# Recognition of a bacterial prolyl isomerase by a helical minibinder

The target is a bacterial peptidyl-prolyl cis-trans isomerase, an enzyme that interconverts the two forms of the peptide bond preceding proline. The site consists mostly of loops and short helical stretches, where prolines, isoleucines and a phenylalanine lie among charged side chains and exposed backbone.

Target sequence: MKFIYRSVIVASLCATTIFTASNAQKVLMETDKGNIQIELDPENAPITCENFMRYVDQKKYDGAIFYRVVRLDNQPDNKVKIEVIQGGVKDDTTKNLPPIFHETTKITGLKHLKGTLSMARTAPGTADSEFFICVTDQQELDFGGKRNADGQGFAAFGKVISGMETVNKIQSGQTGSSEAAQTLKEPVKIIRMERIK

Starting binder, 87 residues: MEDITEEDLYEALLEIFDGNEEAAKELLEILRDDFKEFSKQRKDRDALILLSQSLEIIKNALRYGLEKKKPPNNKNFRKIYEKLKKS

Computed backbone of the complex, before any changes:
């Protein structure tokens, strides 16, 4: 079995890998609530940025949604409070790409600050399309932070460079009750997401 | 499928860095604990493929920096960059 593992790893190294430049990449996110410009950090988070840009370039985020918002007043079951908005392709499984290796903030040197983009996930290594934006500084989402019991934090990969007012508008949306306390009653459409210079 | 061992990871890193043991050891040190956590969660063949592709992405980012003579600001990747520059 070890021989099989080595054979798989070696065979995968022969696969064609499309690598975009490691320079910062700006992206426009046009939403029903306004525009958000983001800047990715592929120099520090190359795996996560390449994945995100594959969704952008393949138009998979066009027509996606922000659907979950986390505020101080809607997380009664969590002792460690966070403030984020979350979006992605959600229930359209035909758009999902394979999940990615978990690029911890220990590896990347990034931190979860106001405006940071990061990947949502269940366990480490399960992130795919779902991302979130930090509304305020979120140090408990860093490696070693206490939001998740596994201690691995979340994979930060970029930041908002304009449009935090739009982020705040999305966070303020009406949510449901009980198990839907973080689910937007009116999801915010991501009209398009595209590279900008 | 059997768990990916640290030896399996090191062998992959050696292949990616064309036998550069110093660069492979530096990236292994950076990834050791995160790799153990990844391998506990993902034990299937697709996870092995994703891991290998992820390592290649890191290598290509470092090679791009070498080509442009632009050392990374990230302390972890800077160590690997310096080992690659000397080879």
């Amino acid at each position: 079995m070890k021989f099989i593992y080595r054979s798989v790893i070696v065979a995968s190294l022969c696969a064609t890998t499309i690598f975009t430049a490691s320079n910062a990449q700006k992206v426009l996110m046009e939403t029903d609530k306004g525009n958000i410009q983001i800047e990715l950090d592929p120099e520090n988070a190359p795996i996560t940025c390449e994945n995100f840009m594959r969704y952008v370039d393949q138009k998979k985020y066009d027509g996606a949604i922000f659907y979950r918002v986390v505020r101080l007043d809607n997380q009664p079951d969590n002792k460690v409070k966070i403030e984020v908005i979350q979006g992605g392709v959600k229930d359209d499984t035909t758009k999902n790409l394979p999940p990615i290796f978990h690029e911890t903030t220990k590896i990347t040197g990034l931190k979860h600050l106001k405006g940071t983009l990061s990947m949502a996930r269940t366990a480490p290594g399960t992130a795919d399309s779902e991302f979130f934006i930090c509304v305020t500084d979120q140090q408990e989402l860093d490696f070693g932070g206490k939001r998740n019991a596994d201690g691995q934090g979340f994979a930060a990969f970029g930041k908002v460079i304009s449009g935090m007012e739009t982020v705040n508008k999305i966070q303020s949306g009406q949510t449901g009750s009980s198990e839907a306390a973080q689910t937007l009653k009116e999801p915010v459409k991501i009209i398009r997401m595209e590279r900008i210079k | 499928m059997e768990d990916i061992t640290e030896e399996d990871l090191y062998e992959a890193l050696l292949e990616i860095f064309d036998g550069n043991e110093e660069a492979a050891k530096e990236l292994l040190e950076i990834l050791r604990d995160d790799f153990k956590e990844f391998s506990k969660q993902r034990k299937d063949r697709d996870a092995l493929i994703l891991l290998s592709q992820s390592l290649e992405i890191i290598k290509n980012a470092l090679r791009y920096g070498l080509e442009k003579k632009k050392p990374p600001n990230n302390k972890n990747f800077r160590k690997i960059y310096e080992k690659l520059k000397k080879s």

All structures here are computed rather than measured, and every effect rests on a prediction model's rating of the interface. Each mutant is made from the working design, the best so far, and its mutations are carried forward only if it scores above that design.

## The loop surface and its margins

The first mutant combines Phe38 to Tyr, Leu48 to Met and Leu50 to Lys. Binder Phe38 rests on target Phe101 and Gly125, Leu48 grazes target Val8, and Leu50 covers target Pro98 and Pro99. Together the mutations are predicted to be neutral. Tyr38 keeps the same partners, Met48 meets target Tyr5, and Lys50 adds target Ile100 but approaches target Arg54. Extra packing and charge repulsion may cancel.

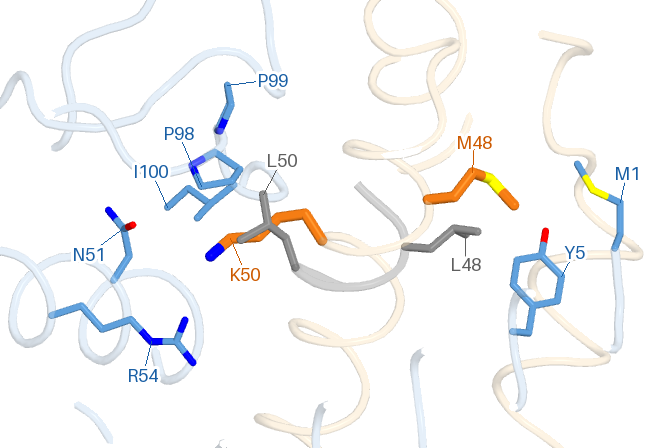
Leu50 to Lys and Leu48 to Met near target Tyr5, Arg54 and Pro98 to Ile100, with old side chains gray, new ones orange and target residues blue. Only one of the repeated predictions is pictured each time, with dashes for its possible hydrogen bonds; the text counts only contacts that most of the models share.

Binder Glu2, in faint contact with target Met1, is changed to Asp. The mutant scores level with the working design. Asp2 has no lasting partner, suggesting that the contact contributes little.

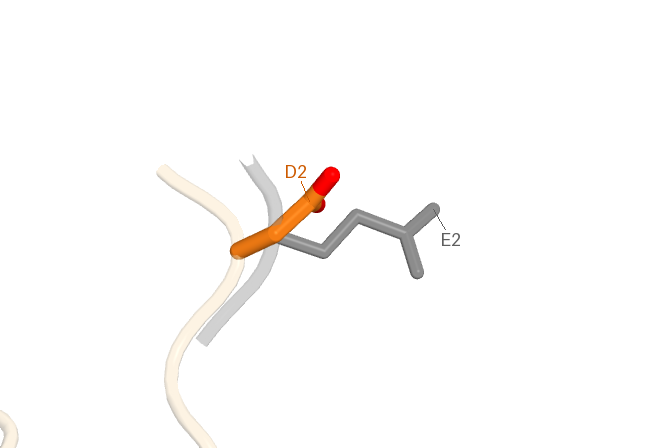
Glu2 to Asp, with the old binder overlaid on the new pose and no target residue near enough to draw.

Next come Asp33 to Leu, Arg42 to Ala and Asn73 to Leu. Binder Asp33 forms a salt bridge with target Lys106, Arg42 hydrogen-bonds to the backbone of target Gly125, and Asn73 brushes target Glu43. The combination is predicted to be strongly deleterious, and the binder can no longer be placed reliably. Removing polar anchors is a plausible cause, though no single mutation can be blamed.

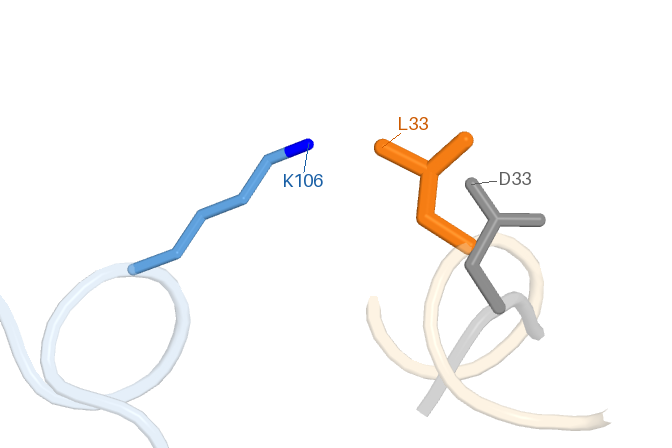
Asp33 to Leu beside target Lys106.

Arg42 to Gln alters only the residue bonded to target Gly125. It is predicted to be neutral. Glutamine keeps the backbone hydrogen bond, so the positive charge appears dispensable.

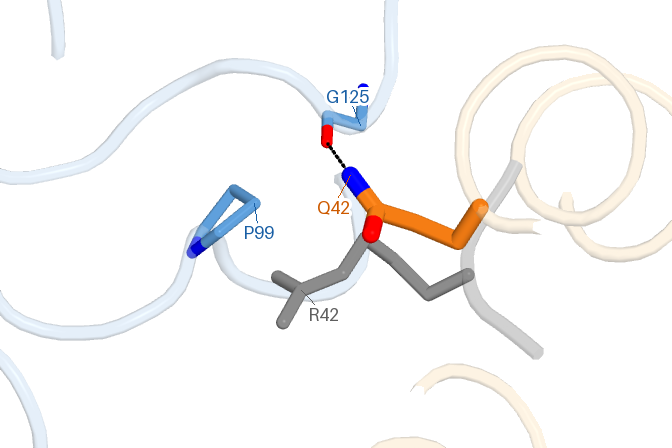
Arg42 to Gln near target Pro99 and Gly125.

In the binder's first helix, Asp8 to Pro replaces a residue that skims target Lys2. The score is essentially unchanged. Pro8 lies against target Lys2 and Tyr5, peripheral contacts that seem to bring no net gain.

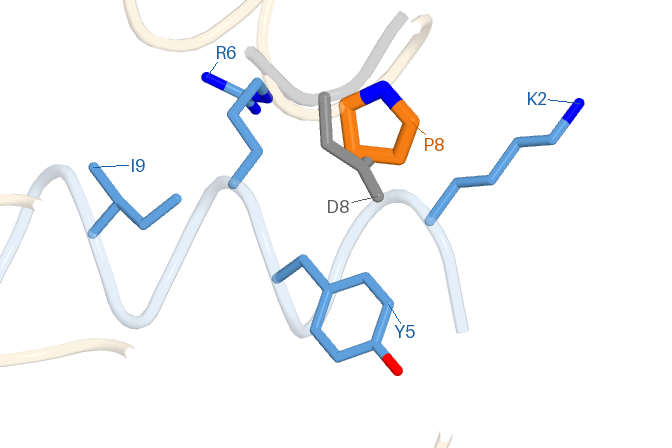
Asp8 to Pro near target Lys2, Tyr5, Arg6 and Ile9.

Leu51 to Phe enlarges a third-helix residue that touches target Phe101. The mutation is computed to be neutral. The ring meets the same partner, which apparently accepts either hydrophobic shape. Meanwhile, the salt bridge to target Lys106 passes from binder Asp33 to Asp34.

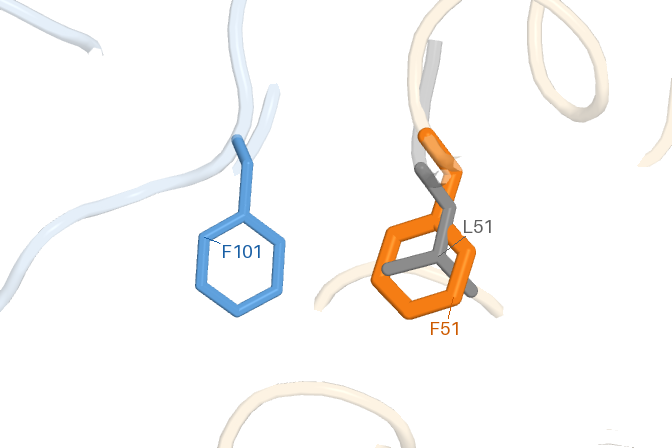
Leu51 to Phe beside target Phe101.

Asn74 to Tyr changes a binder loop residue that hydrogen-bonds to the backbone of target Ile107 and Thr108. The mutant scores far below the working design and has no dependable pose. A small amide can pair closely with backbone groups, and a bulky phenol probably cannot reproduce that geometry.

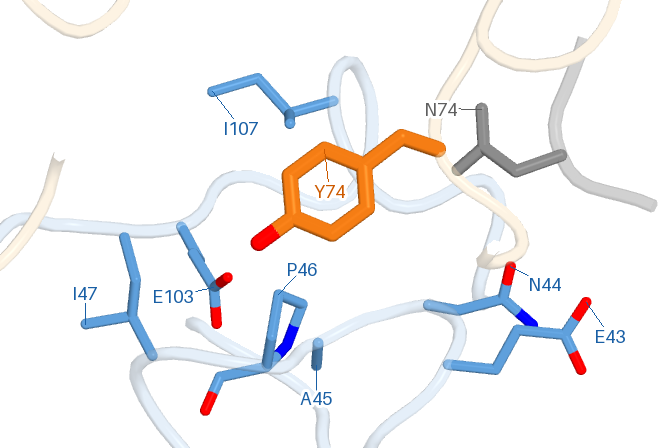
Asn74 to Tyr, overlaid on the earlier pose, near target Glu43 to Ile47, Glu103 and Ile107.

Glu2 to Gln removes the charge from the binder residue grazing target Met1. It is predicted to be neutral. Gln2 settles more fully against that methionine, again suggesting that this chain end matters little.

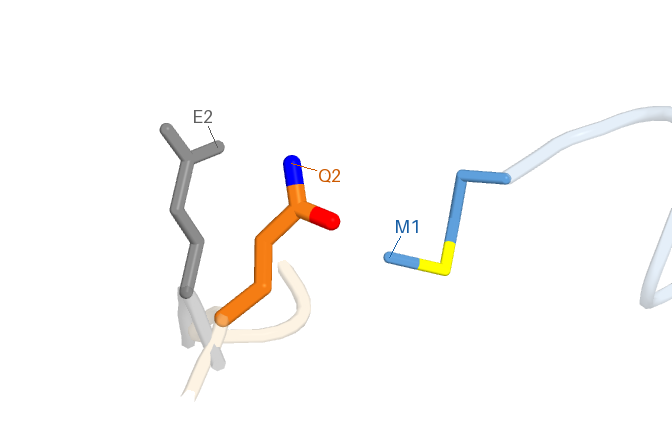
Glu2 to Gln beside target Met1, with the old binder overlaid on the new pose.

## The binder's third helix

Ala61 to Phe puts a ring where a methyl group touches target Pro46. The mutation is predicted to boost binding and enters the working design. Phe61 covers both Pro46 and Glu43 of the target, and binder Ser54 gains a hydrogen bond to the backbone of target Phe101. Aromatic faces pair well with proline rings, which may outweigh the loss of binder Lys70's salt bridge to target Glu43.

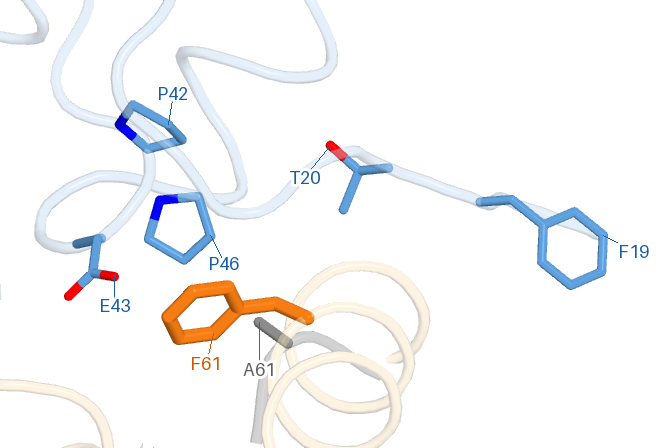
Ala61 to Phe near target Phe19, Pro42, Glu43 and Pro46.

Binder Gln53, lightly touching target Ser12 and Pro98, is mutated to Leu. The mutant is equivalent by the score. Leu53 leans on target Val8, outside the main site, where added hydrophobic contact seems to count for little.

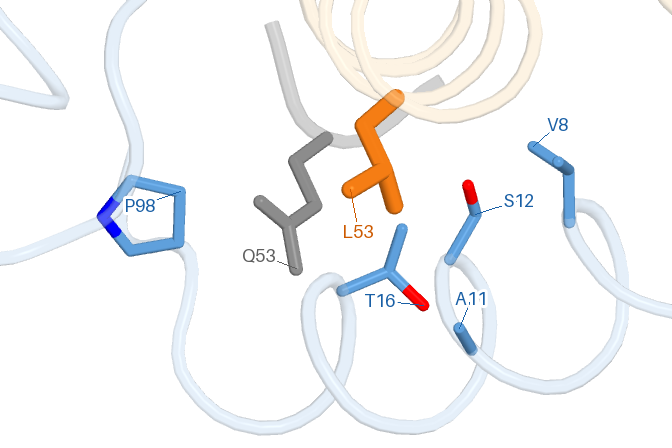
Gln53 to Leu near target Val8, Ser12 and Pro98.

Leu50 to Ile rearranges a side chain that now rests on target Pro99 and Ile100. The mutant is far superior by the score and becomes the working design. Ile50 has the same partners, so the contacts do not explain so large an effect. Branching nearer the backbone may fit this loop more snugly. Elsewhere, binder Asn74 gains contact with target Asn44.

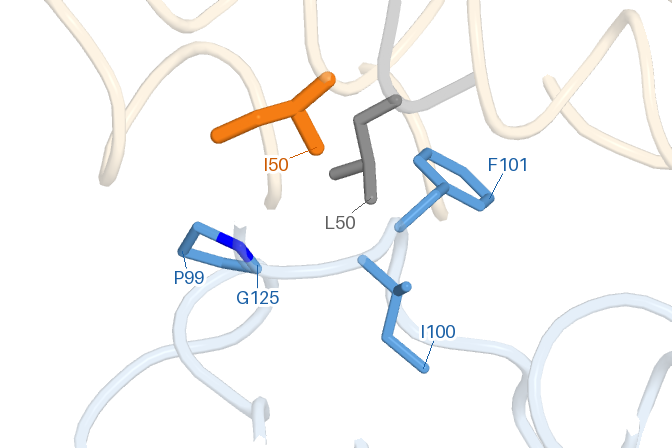
Leu50 to Ile near target Pro99, Ile100, Phe101 and Gly125.

## The binder's second helix and its flanks

Arg42 to Asn shortens the binder residue that touches target Gly125 and bonds to its backbone. The change is predicted to be neutral. Asn42 bonds to the backbone of target Pro124 instead. As with glutamine, a hydrogen bond to this loop appears to suffice.

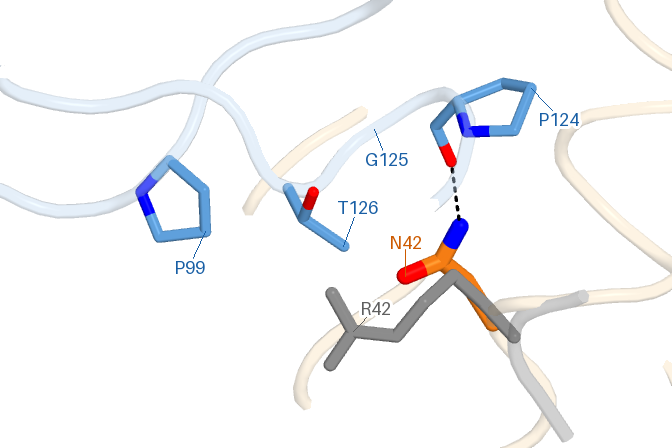
Arg42 to Asn near target Pro99, Pro124, Gly125 and Thr126.

Another mutant carries Asp8 to Glu, Glu37 to Gly and Asn60 to Ser. Binder Asp8 now touches target Met1, Glu37 lies against target Gln152 near the like-charged Asp150, and Asn60 skims target Thr17. The set is computed to be unfavorable. Glu8 keeps its partner and Ser60 meets target Phe19, but Gly37 only grazes target Pro124. Glycine sacrifices packing and tends to loosen helices, which may outweigh any relief of repulsion, although its effect is not isolated.

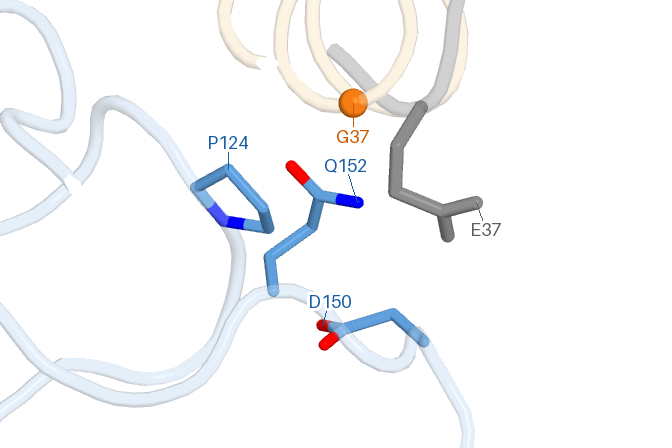
Glu37 to Gly near target Pro124, Asp150 and Gln152.

Phe38 to Trp, Ser52 to Met and Tyr64 to Phe come together. Binder Phe38 spans target Phe101 and Gly125, Ser52 brushes target Tyr5 and Val8, and Tyr64 rests on target Ser22. The combination is predicted to diminish binding. Trp38 keeps target Phe101 but loses Gly125, Met52 reaches target Ile9, and Phe64 eases away from its partner. The indole may be too large for a space that accepts phenylalanine and apparently tyrosine, though the other mutations could contribute.

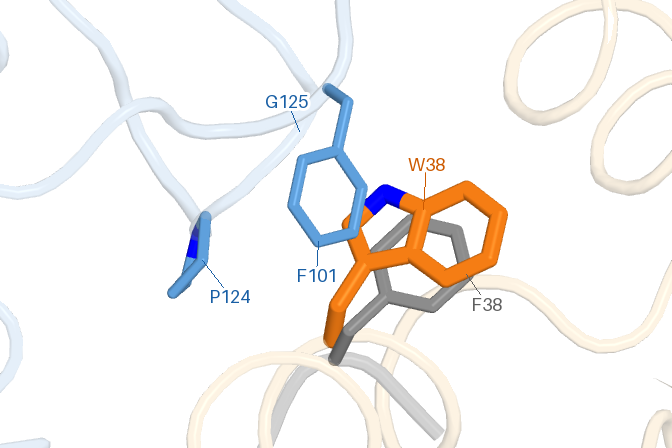
Phe38 to Trp near target Phe101, Pro124 and Gly125.

Asp34 to Ile is combined with Ile49 to Arg and Tyr64 to Arg. Binder Asp34 touches target Phe101 and Ile107, hydrogen-bonds to target Thr104 and forms a salt bridge with target Lys106. Binder Ile49 has no stable partner, and Tyr64 meets target Ser22. The mutant is predicted to be beneficial, and all three mutations are kept. Ile34 nestles among target Phe101, His102, Thr104, Pro124 and Gln152, whereas Arg49 only brushes target Pro98 and Arg64 makes no lasting contact. Burying a hydrocarbon avoids the cost of stripping water from a carboxylate, which may explain the gain, but the arginines' share cannot be separated.

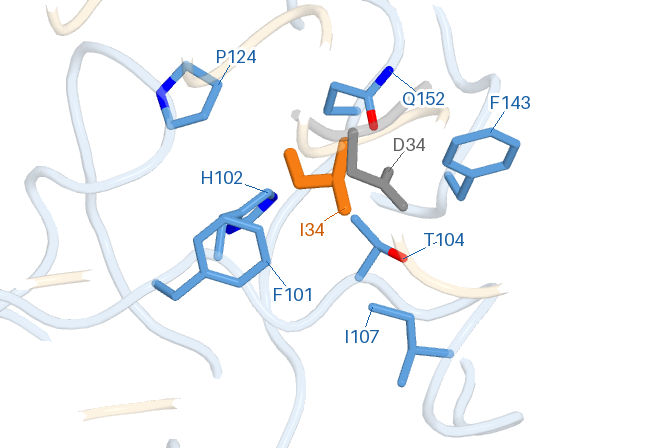
Asp34 to Ile among target Phe101, His102, Thr104, Ile107, Pro124 and Gln152.

Asp8 to His changes a binder residue that now has no persistent target contact. It is predicted to be neutral. Histidine finds no partner either, consistent with a position outside the interface.

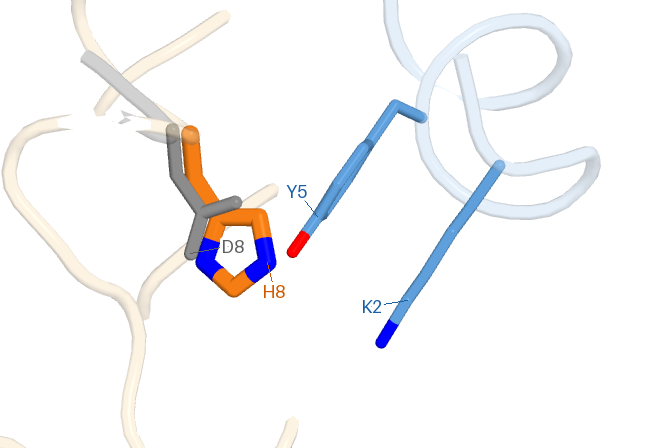
Asp8 to His near target Lys2 and Tyr5.

## The interface as a whole

The best design carries Asp34 to Ile, Ile49 to Arg, Leu50 to Ile, Ala61 to Phe and Tyr64 to Arg. It scores far above the start, and its interface is predicted with confidence.

Final sequence: MEDITEEDLYEALLEIFDGNEEAAKELLEILRDIFKEFSKQRKDRDALRILSQSLEIIKNFLRRGLEKKKPPNNKNFRKIYEKLKKS

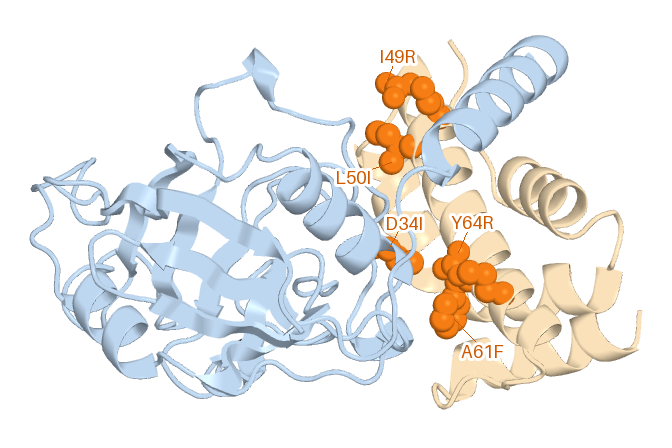
The final complex, with the target pale blue, the binder pale orange and side chains that differ from the start as orange spheres.

The predictions favor closely fitted hydrophobic side chains. The clearest cases are isoleucine at binder position 50, against target Pro99 and Ile100, and phenylalanine at 61, over target Pro46. Target Phe101 is surrounded by binder Ile34, Phe38, Leu51 and Ser54, with Ile34 supported only as part of a combination and phenylalanine also accepted at 51. Binder Ile30, Ile57, Ile58 and Phe77 cover target Pro46, Ile47 and Ile107 between them, but remain untested.

Around this core, the predictions favor polar groups that reach the target's backbone: asparagine at binder position 74, and arginine, glutamine or asparagine at 42. They argue against tyrosine at 74 and, less certainly because the mutations come in groups, against glycine at 37, tryptophan at 38, and making 33, 42 and 73 nonpolar together. Contacts with the target's N-terminal segment, as from binder positions 2, 8 and 53, bring no predicted benefit.